Redesigning a minibinder against a bacteriocin immunity protein

The target is a bacteriocin immunity protein from Periweissella cryptocerci, or possibly one domain of it.

Target sequence: MVITHSSGCYVSDRRSRQPVSIERWLISMHNEKRIALGKNSEELVDVLYNSIDMTNNTKLTELKAVLLKVFKHLQAGEAPEGLLNKLVNYINFNAYTEGYYFTDEQQQIIRELTDIGNRAGVNSRYRSNYGDVSQF

Starting binder: QNEFDGKPAPFVIIDKDGRKLTINVPLGEFPLEEIREQIEDFLRFVEKNKKKLRKKGVKNFDEVDEQGREIIRKVEKRLQ

Modelled complex:
Amino acid sequence: MVITHSSGCYVSDRRSRQPVSIERWLISMHNEKRIALGKNSEELVDVLYNSIDMTNNTKLTELKAVLLKVFKHLQAGEAPEGLLNKLVNYINFNAYTEGYYFTDEQQQIIRELTDIGNRAGVNSRYRSNYGDVSQF
Amino acid sequence: QNEFDGKPAPFVIIDKDGRKLTINVPLGEFPLEEIREQIEDFLRFVEKNKKKLRKKGVKNFDEVDEQGREIIRKVEKRLQ
Repeated sequence: MVITHSSGCYVSDRRSRQPVSIERWLISMHNEKRIALGKNSEELVDVLYNSIDMTNNTKLTELKAVLLKVFKHLQAGEAPEGLLNKLVNYINFNAYTEGYYFTDEQQQIIRELTDIGNRAGVNSRYRSNYGDVSQF
Repeated sequence: QNEFDGKPAPFVIIDKDGRKLTINVPLGEFPLEEIREQIEDFLRFVEKNKKKLRKKGVKNFDEVDEQGREIIRKVEKRLQ
């Protein structure tokens, strides 16, 4: 095997002492970014879920159930962008129709979820059922 | 509104009290035919909920519809 290539990407080989190609290194960086995005998405949903106090607002029951479903999908490895786009659109519609509002801290989490959801693209070929909780 | 690269189409519905409902329709890196379908799905959603939204005092339906149709026209032009 030819071994005369980029020394800056040389990592420990897989017991065979083969140098890691730049192409393999770039694929690994992509996977790490995808895993980090998934974990960040899980944390944002978890924090939002736990911030919701239903003691004084029973209108939040459906939202909390949706957040739990979304959390479980993220935990199972579902791609975040399309799922979170659908989540944020549901949140905006449900809060509007039910007439409830979010705290400043909750709004910040929702903005971060919105930013992730706005990245939905080719790999997020979802047919949206806006307002229908069954899409979760 | 112009280009689709990496950005959703935000549709803003405004009621009589000034409360806003924002729906972000993903346009991103979808194929052009899928962008058309996404906008058509959104416009159907608005139509399905029109009575509920009117009861909340929403009045800008024509503007939302025209915004959606303009995106569809741009997509159809590019498909030719």

All structures and binding effects described here are computed, not measured.

What happens when binder Ile23 to Val is paired with Lys56 to Arg? Ile23, on the second strand, touches target Asn89 and Tyr130. Lys56, on the first helix, hydrogen-bonds to the backbone of target Tyr96 and Thr97.

Prediction: The modelled interaction gets weaker, so the starting design remains the running best. Val23 keeps both contacts, but target Tyr96 loses hydrogen bonds from binder positions 56 and 15, which may explain the cost.

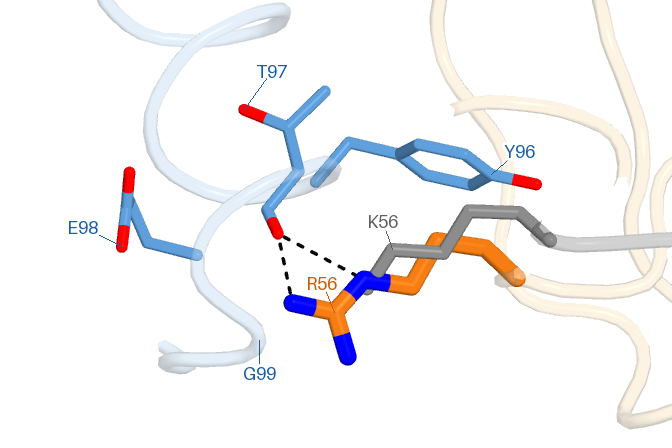
Lys56 to Arg, with the old side chain gray, the new one orange and target residues, including Tyr96 and Thr97, blue. Only one of the repeated predictions is pictured each time, with dashes for its possible hydrogen bonds; a bond that most other predictions lack is treated as absent in the text.

How does the binder's helix take Phe45 to Val with Asn49 to Gln? Both original residues rest against target Phe93, and Phe45 also meets target Tyr130.

Prediction: This step is predicted to weaken binding greatly. No reliable pose emerges, so loss of aromatic packing is only a plausible cause.

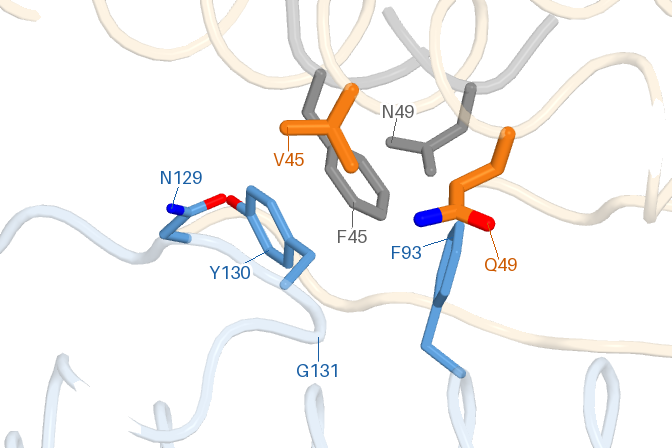
Phe45 to Val and Asn49 to Gln near target Phe93 and Tyr130.

What about binder Glu29 to Ala with Gln38 to Glu? Glu29, in a loop, grazes target Gly121 and Val122, while helical Gln38 hydrogen-bonds to the backbone of target Tyr126.

Prediction: The modelled interaction gets stronger, and both substitutions are carried forward. Ala29 lies against target Ala120 and Tyr126. Glu38 forms a salt bridge with target Arg127 and hydrogen bonds with Ser128 and Tyr130. An acid probably suits this basic, polar patch, though either substitution could contribute.

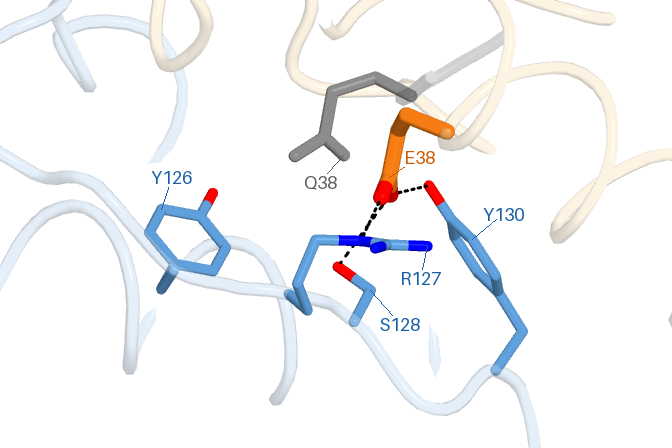
Gln38 to Glu among target Tyr126, Arg127, Ser128 and Tyr130.

Does binder Thr22 to Ile matter? This strand residue hydrogen-bonds through its backbone to target Asn92.

Prediction: Modelled binding is about the same, and Thr22 stays. Isoleucine keeps the bond, which needs no particular side chain.

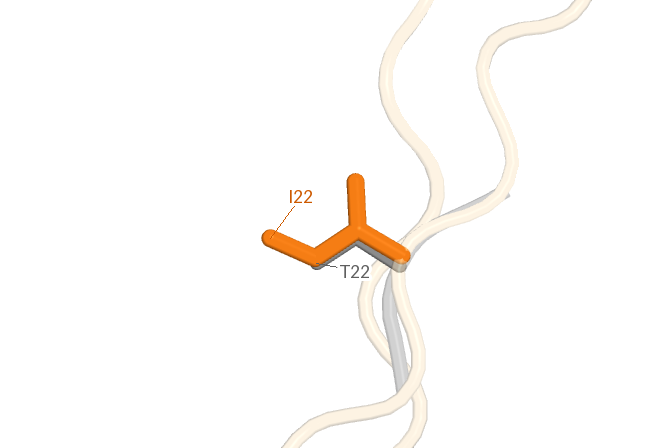
Thr22 to Ile, with no target residue close enough to draw.

What follows from binder Pro26 to Thr with Glu34 to Lys? Pro26, in the loop, touches target Asn85 and Tyr126, while helical Glu34 has no lasting target contact.

Prediction: The pair is predicted to weaken binding and is dropped. Thr26 meets target Ala120 instead, Lys34 brushes target Arg127, and binder residues 28 to 30 each lose a contact. Proline may have shaped the loop, and lysine may sit poorly beside arginine.

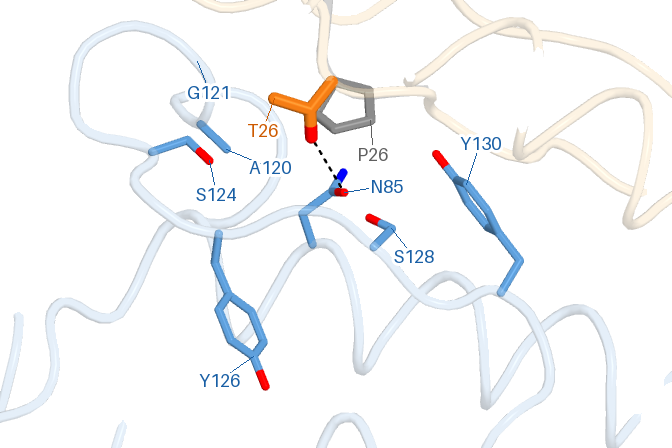
Pro26 to Thr near target Asn85, Ala120 and Tyr126.

What does one added hydroxyl do, in binder Phe45 to Tyr? The existing ring contacts target Phe93, Tyr130 and Gly131.

Prediction: The modelled interaction gets weaker. Tyrosine keeps all three partners, but among other shifts, binder Ile23 trades target Tyr130 for Phe93. The hydroxyl may disturb neighbouring packing.

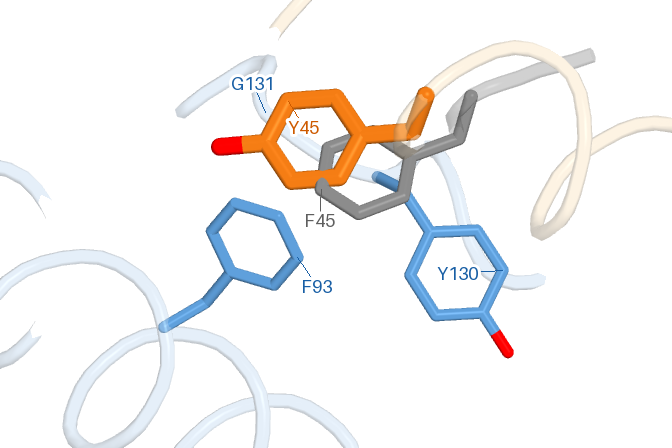
Phe45 to Tyr beside target Phe93, Tyr130 and Gly131.

How does binder Arg19 to Lys fare? This second-strand arginine lies against target Tyr96 and hydrogen-bonds to Tyr101.

Prediction: Lysine is predicted to strengthen binding and joins the running best. It keeps the Tyr96 contact but loses the hydrogen bond, so the contacts do not explain the gain.

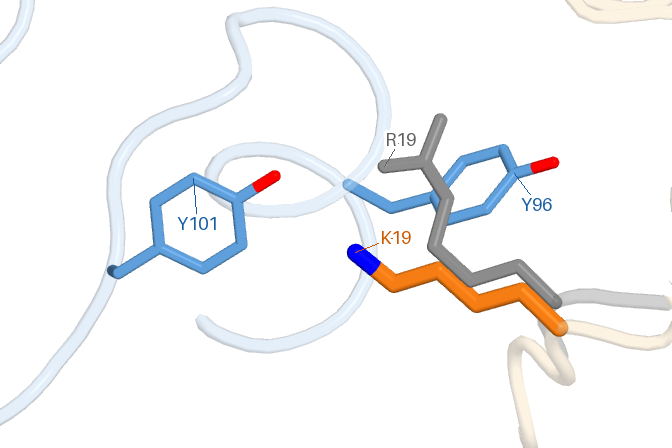
Arg19 to Lys near target Tyr96 and Tyr101.

What if the binder's helix receives Asp41 to Glu and Phe45 to Ala? Asp41 forms a salt bridge with target Arg127, and Phe45 sits against target Phe93, Tyr130 and Gly131.

Prediction: The modelled interaction gets much weaker. Glu41 loses the bridge and only skims target Ser128 and Asn129, while Ala45 retains just Tyr130. Losing the charge pair and losing the ring could both contribute.

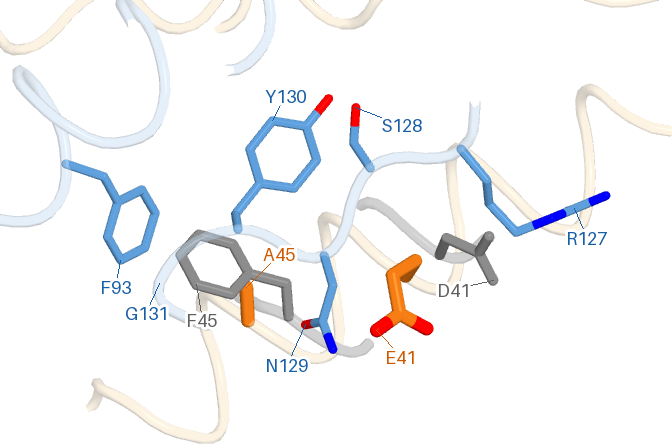
Asp41 to Glu and Phe45 to Ala near target Phe93, Arg127 and Tyr130.

Where does binder Pro8 to Asp with Leu53 to Tyr lead? Pro8, in a loop, touches target Asn118, and helical Leu53 touches target Tyr96.

Prediction: Binding is predicted to weaken sharply, and the binder cannot be placed with confidence. New charge or extra bulk might be responsible, but there are no dependable contacts to tell.

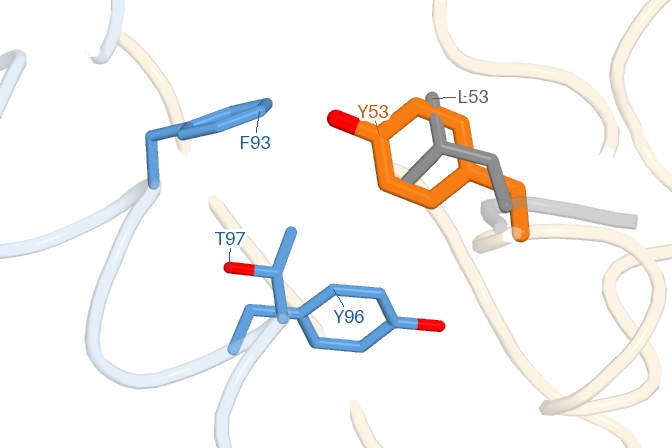
Leu53 to Tyr near target Phe93, Tyr96 and Thr97.

What comes of removing a charge with binder Lys56 to Met? The lysine lies along target Tyr96 and Thr97 and hydrogen-bonds to the Tyr96 backbone.

Prediction: The modelled interaction hardly changes, and Lys56 stays. Methionine touches both residues without the bond, suggesting that packing is enough here.

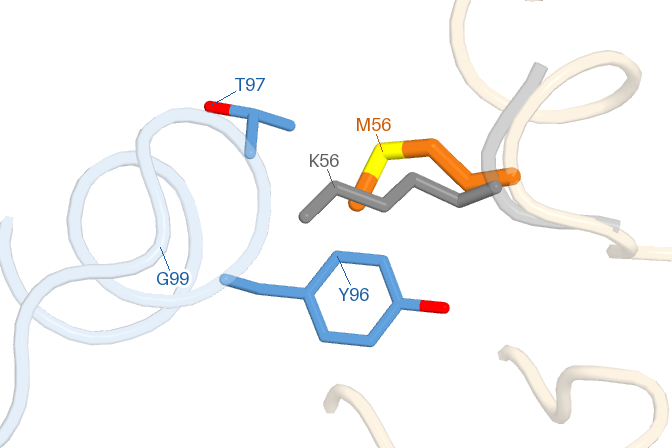
Lys56 to Met beside target Tyr96 and Thr97.

With Lys19 now in the binder, how does Phe45 to Tyr do? Phe45 still contacts target Phe93, Tyr130 and Gly131.

Prediction: It is again predicted to weaken binding. The ring keeps its partners, but binder Ile23 once more leaves target Tyr130 for Phe93, pointing to the same indirect cost.

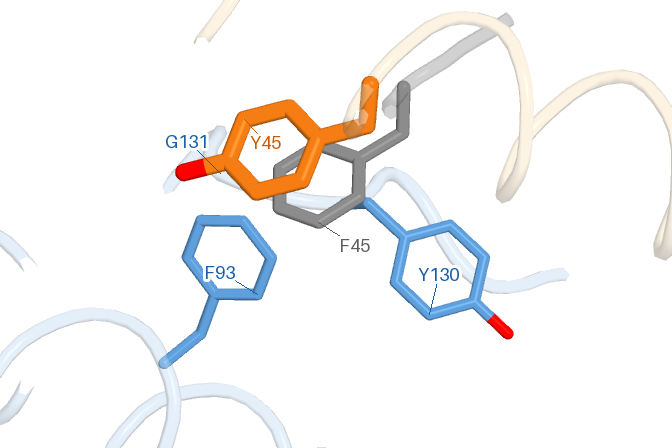
Phe45 to Tyr with target Phe93, Tyr130 and Gly131.

What does binder Gly28 to Leu do to the loop? The glycine shares a backbone-to-backbone hydrogen bond with target Val122.

Prediction: The modelled interaction gets weaker. Leucine finds no stable partner, and binder Ala29 loses target Ala120. Glycine probably permits a backbone shape that brings this loop against the target.

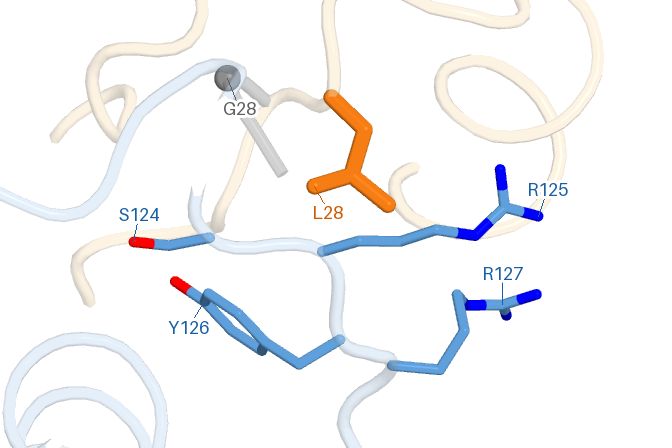
Gly28 to Leu near target Ser124 to Arg127, with the old binder laid onto the new pose.

How about binder Phe30 to Gln with Glu37 to Ala? Phe30, in the loop, leans on target Tyr126 and Arg127, and helical Glu37 forms a salt bridge with that arginine.

Prediction: Computed binding stays roughly level, and neither substitution is kept. Gln30 only grazes target Gly121 and Ser124, and Ala37 scarcely reaches Arg127. The binder's other acids may be enough for that arginine.

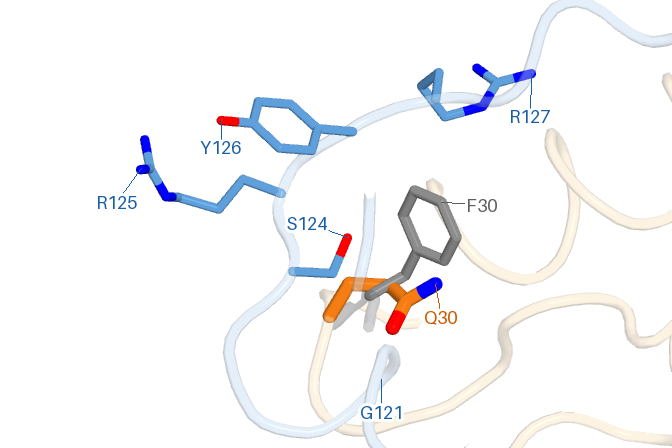
Phe30 to Gln near target Gly121, Ser124, Tyr126 and Arg127.

What results from binder Ala29 to Lys with Glu38 to Gln? Ala29 touches target Ala120, while Glu38 bonds with target Arg127, Ser128 and Tyr130.

Prediction: This step is predicted to weaken binding. Lys29 holds no steady contact, and Gln38 returns to the backbone of target Tyr126. Losing the glutamate's network is a likely cause, although the lysine may add to it.

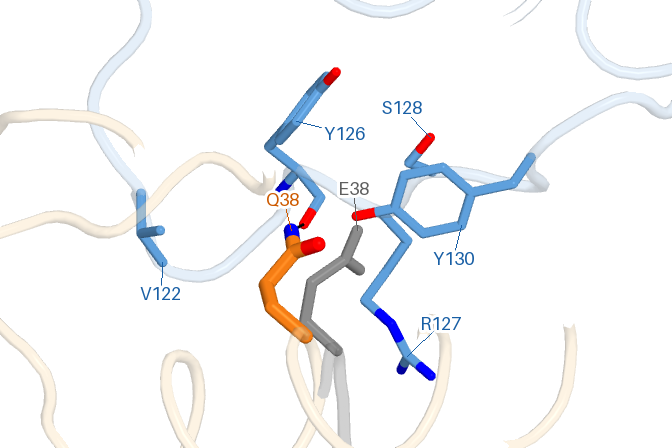
Glu38 to Gln among target Tyr126, Arg127, Ser128 and Tyr130.

What happens with binder Asn24 to Tyr and Phe30 to Leu? Asn24, on the second strand, hydrogen-bonds through its backbone to target Asn85 and Asn89. Phe30 touches target Tyr126 and Arg127.

Prediction: The modelled interaction gets stronger, and both substitutions enter the running best. Tyr24 keeps the backbone bonds and adds packing against target Val88, Thr114 and Asn118, while Leu30 still meets Arg127. The ring plausibly covers unused surface, but its effect is not isolated.

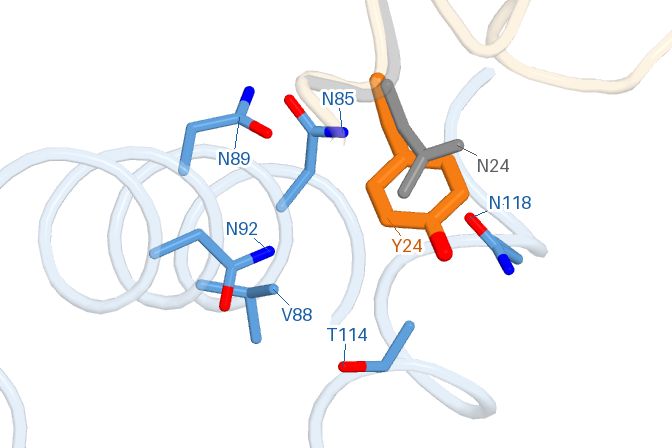
Asn24 to Tyr among target Asn85, Val88, Asn89, Thr114 and Asn118.

How does binder Lys19 to Leu compare? The lysine's one contact is with target Tyr96.

Prediction: Leucine is predicted to weaken binding severely, leaving no trustworthy pose. Since arginine and lysine both support a complex, this position may need a flexible, positively charged side chain.

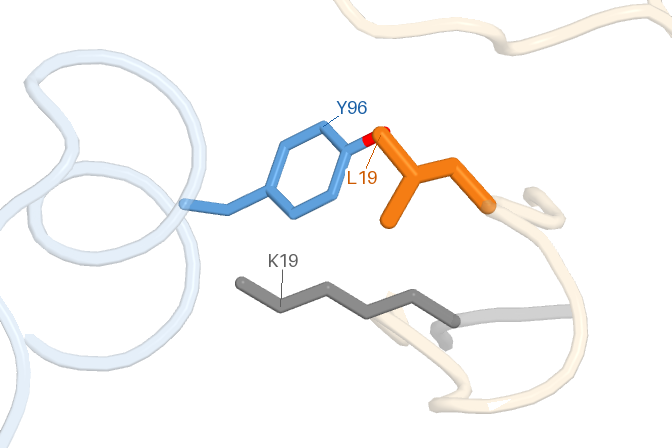
Lys19 to Leu beside target Tyr96, with the variant laid onto the earlier design's pose.

What does reversing a charge do, in binder Glu38 to Arg? The glutamate pairs with target Arg127 and hydrogen-bonds to Ser128 and Tyr130.

Prediction: The modelled interaction gets weaker. Arg38 exchanges those partners for packing and a backbone hydrogen bond at target Tyr126. This lone substitution supports the inference that an acid suits position 38.

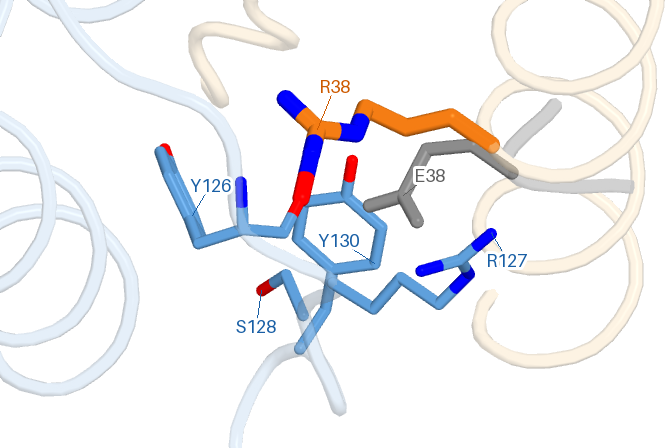
Glu38 to Arg among target Tyr126, Arg127, Ser128 and Tyr130.

What if binder Tyr24 to Phe accompanies Phe45 to Tyr? Tyr24's ring covers target Val88, Thr114 and Asn118, and Phe45 touches target Phe93, Tyr130 and Gly131.

Prediction: Modelled binding is essentially unchanged, and the running best stands. Phe24 loses only Val88, and Tyr45 keeps all three partners. This time binder Ile23 gains target Phe93 without leaving Tyr130, which may be why tyrosine is tolerated.

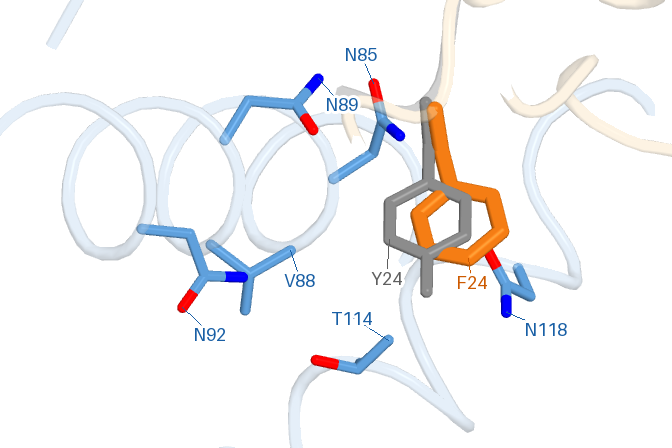
Tyr24 to Phe near target Val88, Thr114 and Asn118.

The overall best design carries Arg19 to Lys, Asn24 to Tyr, Glu29 to Ala, Phe30 to Leu and Gln38 to Glu. It is predicted to bind far more strongly than the start, with a confidently modelled interface.

Final binder: QNEFDGKPAPFVIIDKDGKKLTIYVPLGALPLEEIREEIEDFLRFVEKNKKKLRKKGVKNFDEVDEQGREIIRKVEKRLQ

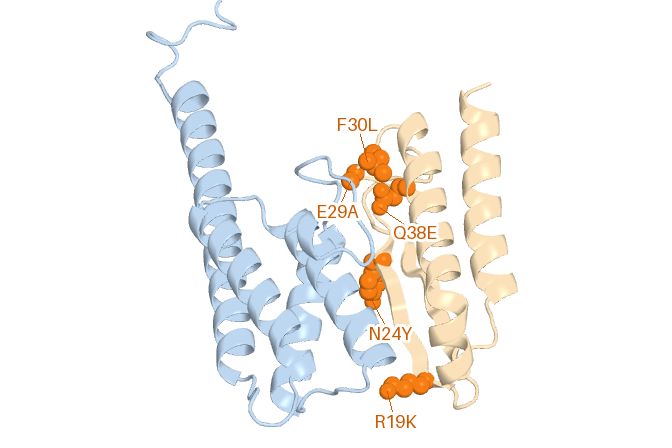
The whole final complex, with the target pale blue, the binder pale orange and side chains that differ from the start as orange spheres.

Against this target, the predictions favor a binder helix with phenylalanine at 45, facing target Phe93 and Tyr130, and glutamate at 38, engaging target Arg127, Ser128 and Tyr130 with binder Asp41 alongside. On the binder's strand, they favor lysine at 19 beside target Tyr96 and, probably, an aromatic ring at 24 over target Thr114 and Asn118. In its loop they favor glycine at 28 and, less certainly, proline at 26 and alanine at 29. Binder positions 22, 30, 37 and 56 appear more forgiving.

The binder substitutions to avoid, by these predictions, are leucine at 19 or 28, arginine at 38 and tyrosine alone at 45. Small side chains at 45, and Asp8 with Tyr53, accompany large predicted losses, though only paired substitutions test them.